Biochemist: Which surface of the target does this nanobody cover?

Structural biologist: The target is a DUF3343 domain-containing protein from a Syntrophomonadaceae bacterium, possibly just one domain of it. The nanobody covers several strands, a short helix and the adjoining loops, a surface that mixes hydrophobic and charged side chains. Every structure and effect here is computed rather than measured, so real binding may differ.

Biochemist: The target sequence is: MVNENPAYTVFTFVSTHHALKAEQVLKQERLQGTIMPVPRELSSLCGLAIRVESSLREQVESVLRDKGVGIDEIVDLKPRVRKHRL

The starting nanobody is: QVQLQESGGGLVQAGGSLRLSCAASGTLDFVLYRGWYRQAPGKERELVAGILGNGRTRYADSVKGRFTISRDNAKNTVYLQMNSLKPEDTAVYYCAVWMLDPSRGGQPTDYWGQGTQVTVSS

Backbone model:
């Protein structure tokens, strides 16, 4: 069986308030996301980000924007594609 | 495990140019950010330039318009083109990568190079 490698999308926010608001919104919408610390270079205004599976990127982005969450960066992360998986 | 190797440092006269390279060995999955930092004697390490996984770049104010960060994903390498060098740019330059580490449950982690000396003479 060939399993697809996971892909992640990381959202950063304009403030800690917006990061926490994002976490609450995702819980309310029953969308899976992992809050995590990030280096200052990724977000100069906020040391928190949310990682989601990339299949949820568009839904998460839409919901967060609809609820007025200030998103700073959206970073799509792809694993290296492998020809064989045993 | 990721290892980073800087190259391209050296002595150059003011107004000159250097190009730094940072080659990575190992797998660079889930890269959030790659960047260049510098530390001059008696000063704190500071960001010089960075490139996010989405391709956006960031620069310290002191180097905007003079330095350019770029990457070659096929070679797992980032570059820092340094033009119009000033004595104030004298420092040890470090490269770093921040990534989600699959071997640690997808937690963010960082790796750093050993640094390369850049000396700009008057």
């Amino acid at each position: 069986m060939v399993n697809e490698n996971p892909a992640y999308t990381v959202f950063t926010f304009v403030s800690t308030h917006h990061a926490l608001k994002a976490e609450q919104v995702l819980k309310q919408e029953r969308l899976q996301g992992t809050i995590m610390p990030v280096p200052r270079e990724l977000s100069s205004l906020c040391g928190l980000a949310i990682r989601v599976e990339s299949s949820l990127r568009e839904q998460v982005e839409s919901v967060l924007r609809d609820k007025g969450v200030g998103i700073d960066e959206i970073v799509d992360l792809k694993p290296r594609v492998r020809k064989h998986r045993l | 495990q990721v290892q980073l190797q800087e190259s391209g440092g050296g002595l150059v006269q003011a107004g000159g140019s250097l190009r730094l390279s940072c080659a990575a060995s190992g797998t660079l999955d889930f890269v959030l950010y790659r960047g260049w930092y510098r530390q001059a004697p008696g000063k704190e390490r500071e960001l010089v330039a960075g490139i996010l996984g989405n391709g956006r770049t960031r620069y310290a104010d002191s180097v905007k318009g003079r330095f350019t960060i770029s990457r070659d994903n096929a070679k797992n390498t980032v570059y820092l083109q340094m033009n119009s060098l000033k004595p104030e740019d004298t420092a040890v330059y470090y490269c770093a990568v921040w990534m989600l580490d699959p071997s640690r449950g997808g937690q963010p982690t960082d790796y750093w190079g050993q640094g390369t000396q850049v000396t700009v003479s008057s």

Numbering runs sequentially along each chain, with no antibody scheme. Each candidate carries one mutation and is compared with the parent sequence, the best design so far. Should Y33W be avoided?

Structural biologist: No, it is predicted to boost binding, and it enters the parent sequence. In CDR1, Y33 rests against target E41. Tryptophan keeps that contact and reaches target L42, while the nanobody's L32 picks up target V75. The larger ring probably covers more of the short helix.

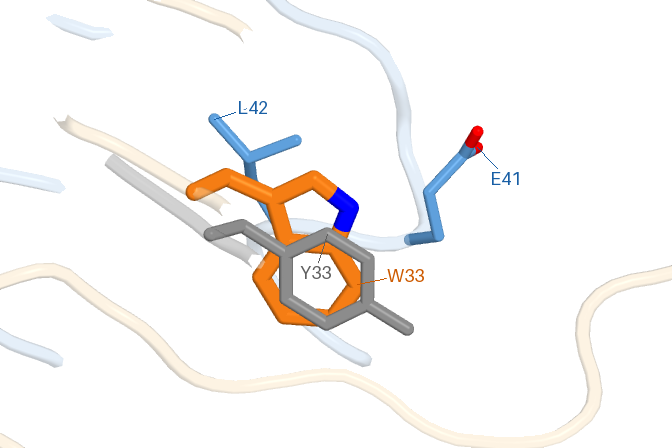
Y33W beside target E41 and L42, with the old side chain gray, the new one orange and target residues blue. Dashes in these pictures mark polar contacts in a single prediction; a bond that most other predictions lack is treated as absent in the text.

Biochemist: What is the expected affinity change for the G53L variant?

Structural biologist: A large predicted decrease, so glycine stays. G53, in CDR2, only grazes target V75. Leucine reaches target L77, but its neighbours L52 and N54 lose their contacts with target E73, and F30 loses target K78. The added bulk seems to dislodge a closely fitted loop.

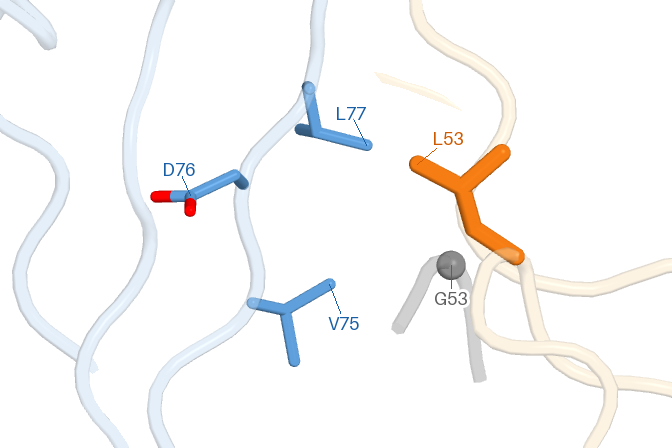
G53L with target V75, D76 and L77.

Biochemist: Predict the direction in which W98Y shifts affinity for the target.

Structural biologist: Neither direction; predicted affinity is about the same, and the parent keeps tryptophan. W98, in CDR3, lies against target P39. Tyrosine does too, adding contact with target V38 and a hydrogen bond to the backbone of target P37. Either aromatic ring appears adequate against the proline.

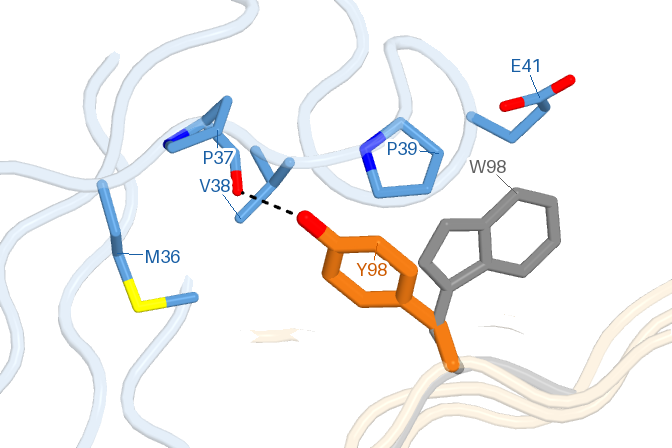
W98Y with the target stretch from M36 to P39, and E41.

Biochemist: Should L32G be avoided?

Structural biologist: Yes, predicted binding drops sharply. L32, in CDR1, sits in a hydrophobic patch formed by target V10, L42 and V75. Glycine has no side chain to fill it and merely brushes target L42 and L77. N54 also loses its hydrogen bond to target E73, suggesting that the damage spreads beyond the empty space.

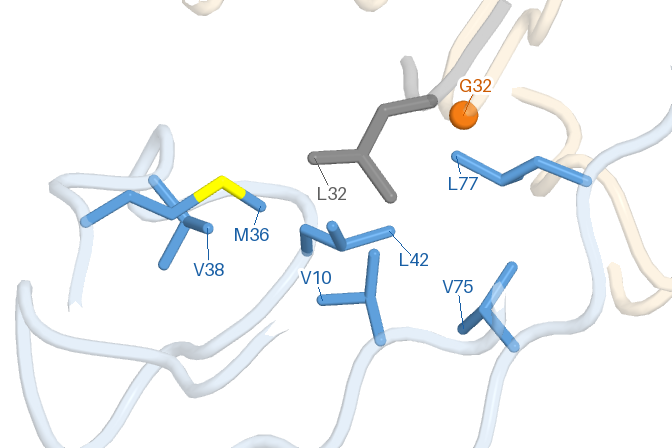
L32G among target V10, M36, V38, L42, V75 and L77.

Biochemist: What affinity change is expected for W33L?

Structural biologist: A decrease in predicted affinity, so W33 stays. Where tryptophan covers target E41 and L42, leucine scarcely reaches the glutamate. L32 also loses target V75, and framework N76 its hydrogen bond to target R80. Taken with the tyrosine result, this suggests that a broad ring matters more than hydrophobicity alone.

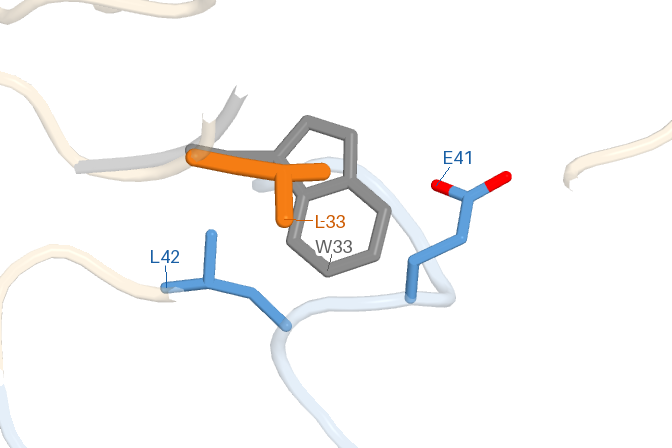
W33L next to target E41 and L42.

Biochemist: Which way does G106T shift affinity?

Structural biologist: Downward; modelled affinity drops, and the parent is unchanged. The backbone of G106, in CDR3, hydrogen-bonds to target R51. Threonine loses that bond and lies against target T34 instead, while P102 gains contact with target Y8. Its branch close to the backbone may favor a loop shape that misses the arginine.

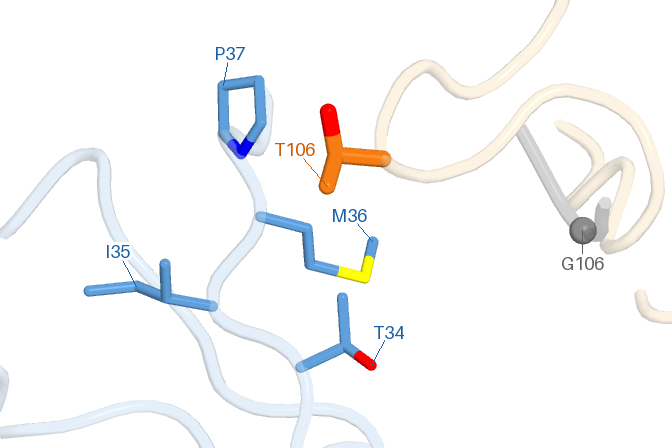
G106T near target T34, I35, M36 and P37, with the old binder superimposed on the new pose.

Biochemist: Should we avoid R58K?

Structural biologist: No, it improves predicted binding and is carried forward. R58, in CDR2, hydrogen-bonds to the backbone of target E41. Lysine bonds to the backbone of target L42 instead, rests against that leucine and forms a salt bridge with target E73. Its compact charged tip may fit well between the helix and the acidic strand in this parent.

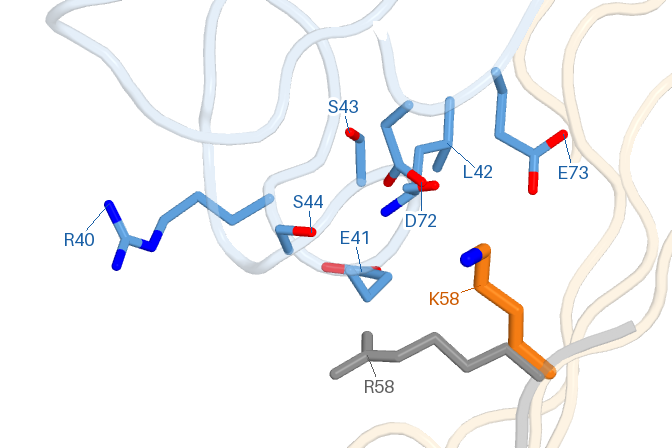
R58K with target R40 to S44, D72 and E73.

Biochemist: What is the expected affinity change for G106L?

Structural biologist: None to speak of in the prediction, so G106 remains. Leucine preserves the backbone bond to target R51 and adds contact with target Y8, although neighbouring G105 loses its own bond to that arginine. Glycine is therefore not essential here. The contrast with threonine suggests that what matters is keeping the backbone within reach of the arginine.

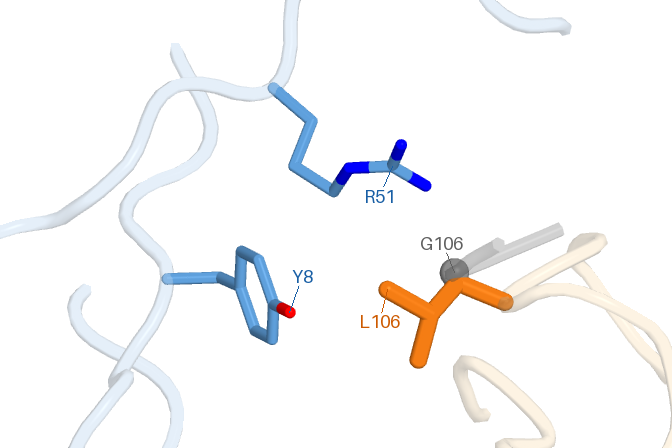
G106L beside target Y8 and R51.

Biochemist: Predict how N54D shifts affinity.

Structural biologist: Steeply downward in the model, so asparagine stays. N54, in CDR2, hydrogen-bonds to target E73 and the backbone of target I74, and touches target V75. Aspartate loses those bonds and only skims the strand, while W33 and L52 also lose contacts. It lacks the amide's hydrogen-bond donor, and its negative charge is probably repelled by target E73 and D76.

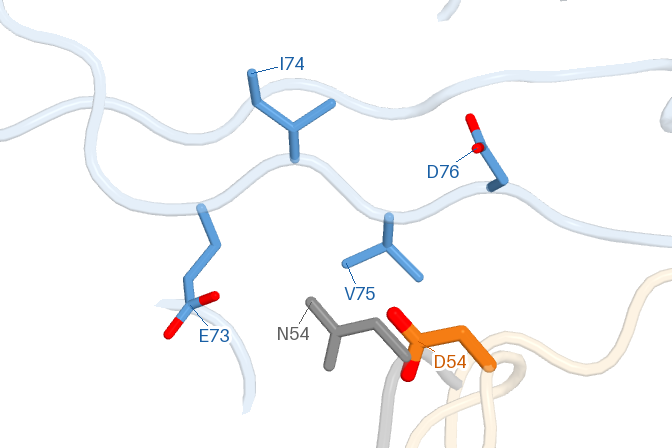
N54D along target E73, I74, V75 and D76.

Biochemist: Is P108L one to avoid?

Structural biologist: No, predicted binding improves, and it joins W33 and K58 in the parent sequence. P108, in CDR3, contacts target M36, whereas leucine settles against target V38. A longer hydrophobic side chain may suit this nonpolar stretch better, or removing proline may relax the loop. The contacts cannot separate those explanations.

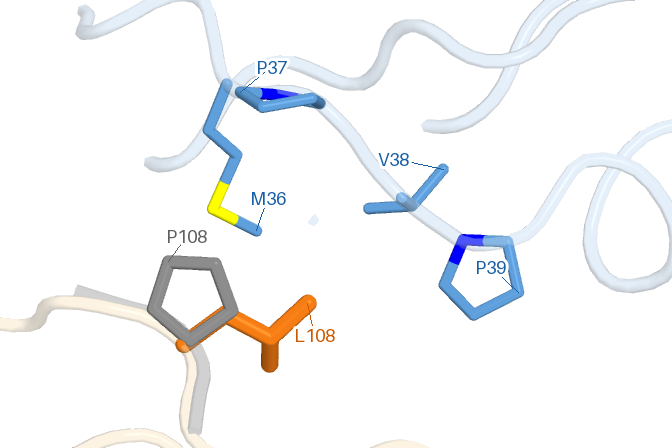
P108L with target M36, P37, V38 and P39.

Biochemist: What change in affinity is expected from P102Y?

Structural biologist: A predicted decrease, so proline stays. P102, in CDR3, hardly meets target Y8. Tyrosine spreads over target N5, P6 and Y8, but F30 loses its contact with that same target tyrosine. The new ring may compete with F30, or the loop may miss proline's rigidity.

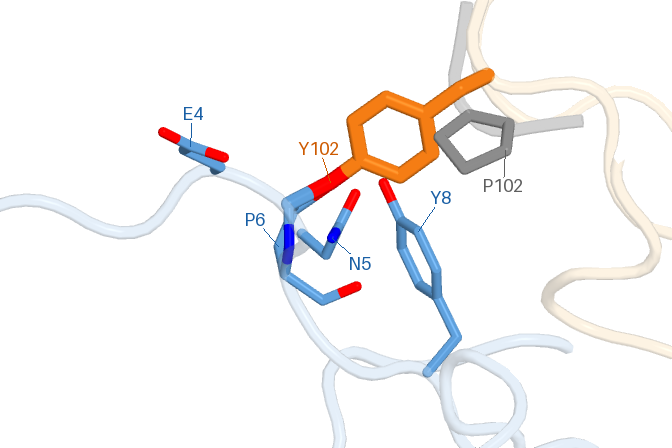
P102Y near target E4, N5, P6 and Y8.

Biochemist: In which direction does L28Q move affinity?

Structural biologist: Neither; computed affinity is essentially unchanged, and L28 stays. Leucine and glutamine alike make only glancing contact with target R80. This CDR1 position seems too peripheral for a switch from hydrophobic to polar to matter.

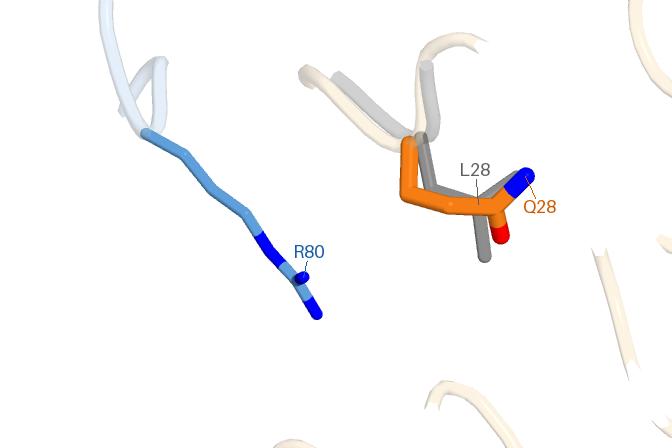
L28Q near target R80.

Biochemist: Should R56L be avoided?

Structural biologist: Not necessarily; it is predicted to be neutral, though the parent keeps arginine. R56, in CDR2, lies against target E73 and forms a salt bridge with it. Leucine retains only the packing, and N54 loses its bond to the backbone of target I74. The salt bridge appears dispensable, perhaps because water competes for such charges.

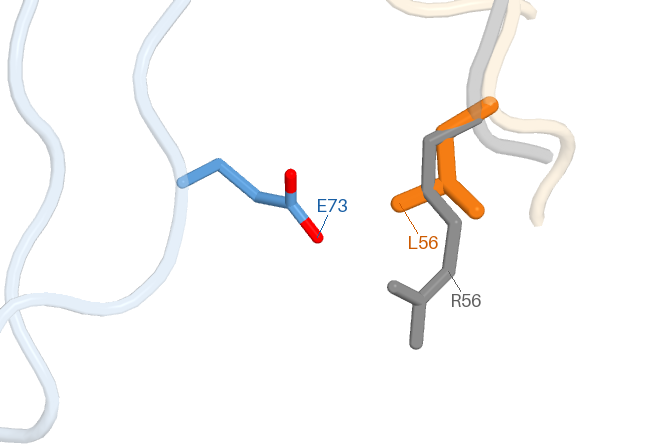
R56L beside target E73.

Biochemist: What is the expected affinity change for the reversal, K58R?

Structural biologist: Practically none is predicted, so lysine stays. In this parent, K58 bonds to the backbone of target L42 and pairs with target D72. Arginine does both, also touching target L42 and pairing with target E73. Lysine's earlier advantage may therefore depend on context, since the parent now carries L108, but the contacts do not explain the difference.

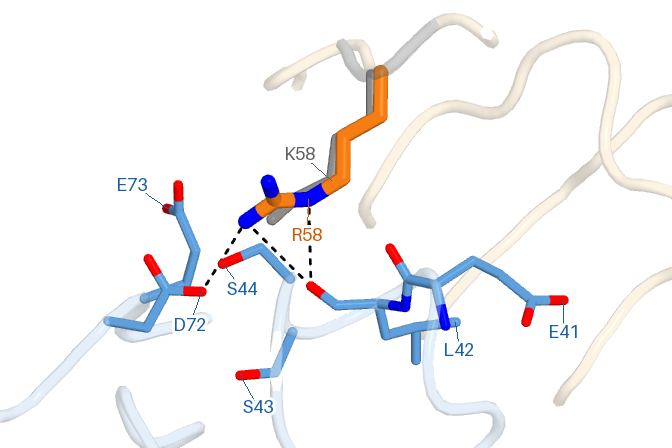
K58R with target E41 to S44, D72 and E73.

Biochemist: Predict the direction in which G105E shifts affinity.

Structural biologist: Neither direction; modelled affinity holds steady, and the parent keeps G105. Glycine and glutamate both bond to target R51 through this CDR3 position's backbone, and F30 gains contact with target P6. The new carboxylate finds no partner, so it probably faces solvent.

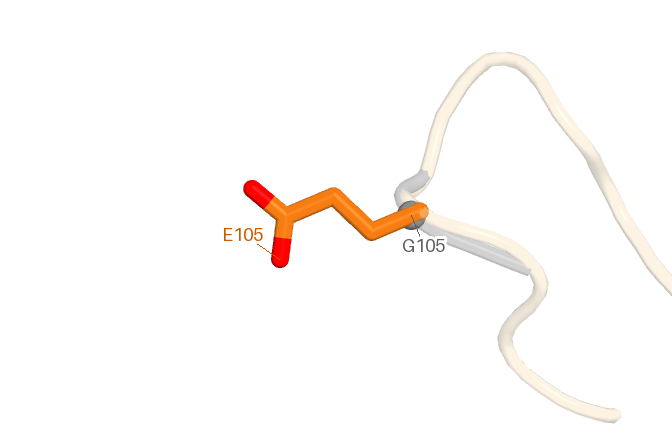
G105E, with no target residue close enough to be drawn.

Biochemist: Should L32V be avoided?

Structural biologist: Yes, predicted binding falls steeply. L32 now contacts target V10, L42, V75 and L77, while valine only grazes target V10 and L77. Valine is hydrophobic too, but one carbon shorter. Together with glycine, it suggests that this patch needs leucine's reach, so L32 stays.

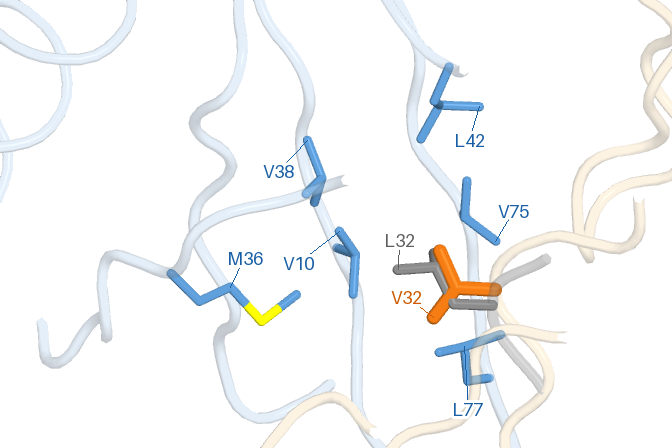
L32V among target V10, M36, V38, L42, V75 and L77.

Biochemist: What affinity change is expected for W98V?

Structural biologist: A large computed decrease, so W98 stays. Valine still touches target P39, but W33 and the framework residues Y37 and L47 lose their contacts with target E41, including the hydrogen bond from Y37. Since tyrosine is tolerated at 98, an aromatic ring probably helps hold the surrounding side chains against the helix.

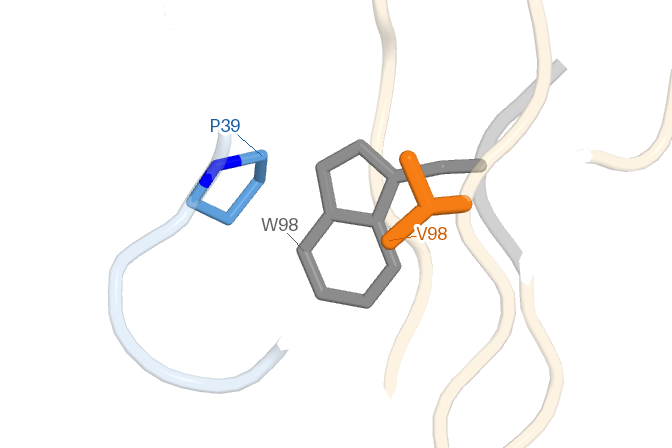
W98V against target P39.

Biochemist: Which way does L28T shift affinity?

Structural biologist: Neither way in the prediction, and it is not carried forward. Threonine turns leucine's faint contact with target R80 into a hydrogen bond, and F30 gains target P6. As with glutamine, the position seems to matter little, and an exposed hydrogen bond may only replace one with water.

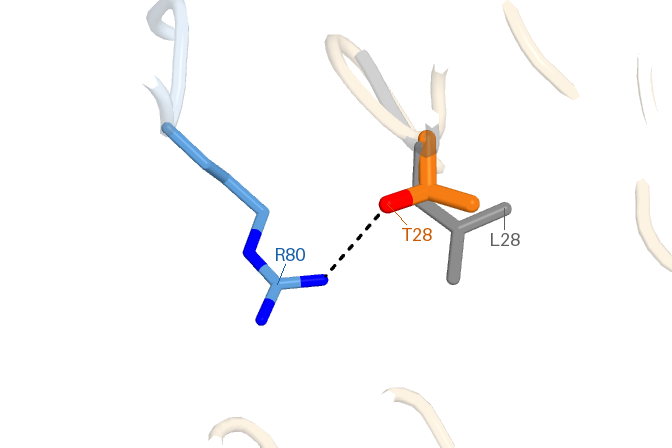
L28T beside target R80.

Biochemist: Which design comes out best overall?

Structural biologist: The one carrying Y33W, R58K and P108L. It is predicted to bind far better than the starting nanobody, with a confidently modelled interface.

Its sequence is: QVQLQESGGGLVQAGGSLRLSCAASGTLDFVLWRGWYRQAPGKERELVAGILGNGRTKYADSVKGRFTISRDNAKNTVYLQMNSLKPEDTAVYYCAVWMLDPSRGGQLTDYWGQGTQVTVSS

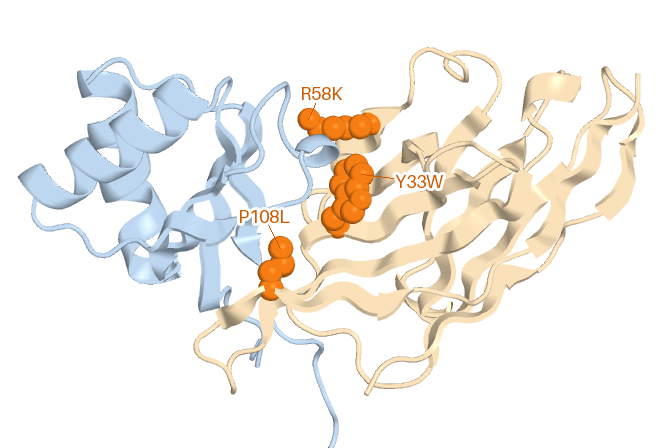
The final complex, with the target pale blue, the binder pale orange and side chains that differ from the start as orange spheres.

Biochemist: What does this target want from a binder?

Structural biologist: The predictions favor well-fitted hydrophobic and aromatic side chains. On the nanobody, that means leucine at 32 for target V10, L42, V75 and L77, tryptophan at 33 over target E41 and L42, an aromatic ring at 98 against target P39, and leucine at 108 against target V38. F30 and L100 also cover target Y8 and L77, though neither is varied here.

Along the target's acidic strand, they favor asparagine at 54 as a hydrogen-bond donor. Position 58 suits lysine, with arginine comparable in the final background. The CDR3 backbone around 105 and 106 seems best kept within reach of target R51, while 28, 56 and 105 tolerate the substitutions tried.

The predictions argue against shrinking 32, replacing the rings at 33 or 98 with smaller aliphatic side chains, adding bulk at 53, or placing a negative charge at 54. They also disfavor threonine at 106 and tyrosine at 102. An extra contact at the edge seems worth little if it disturbs the central packing.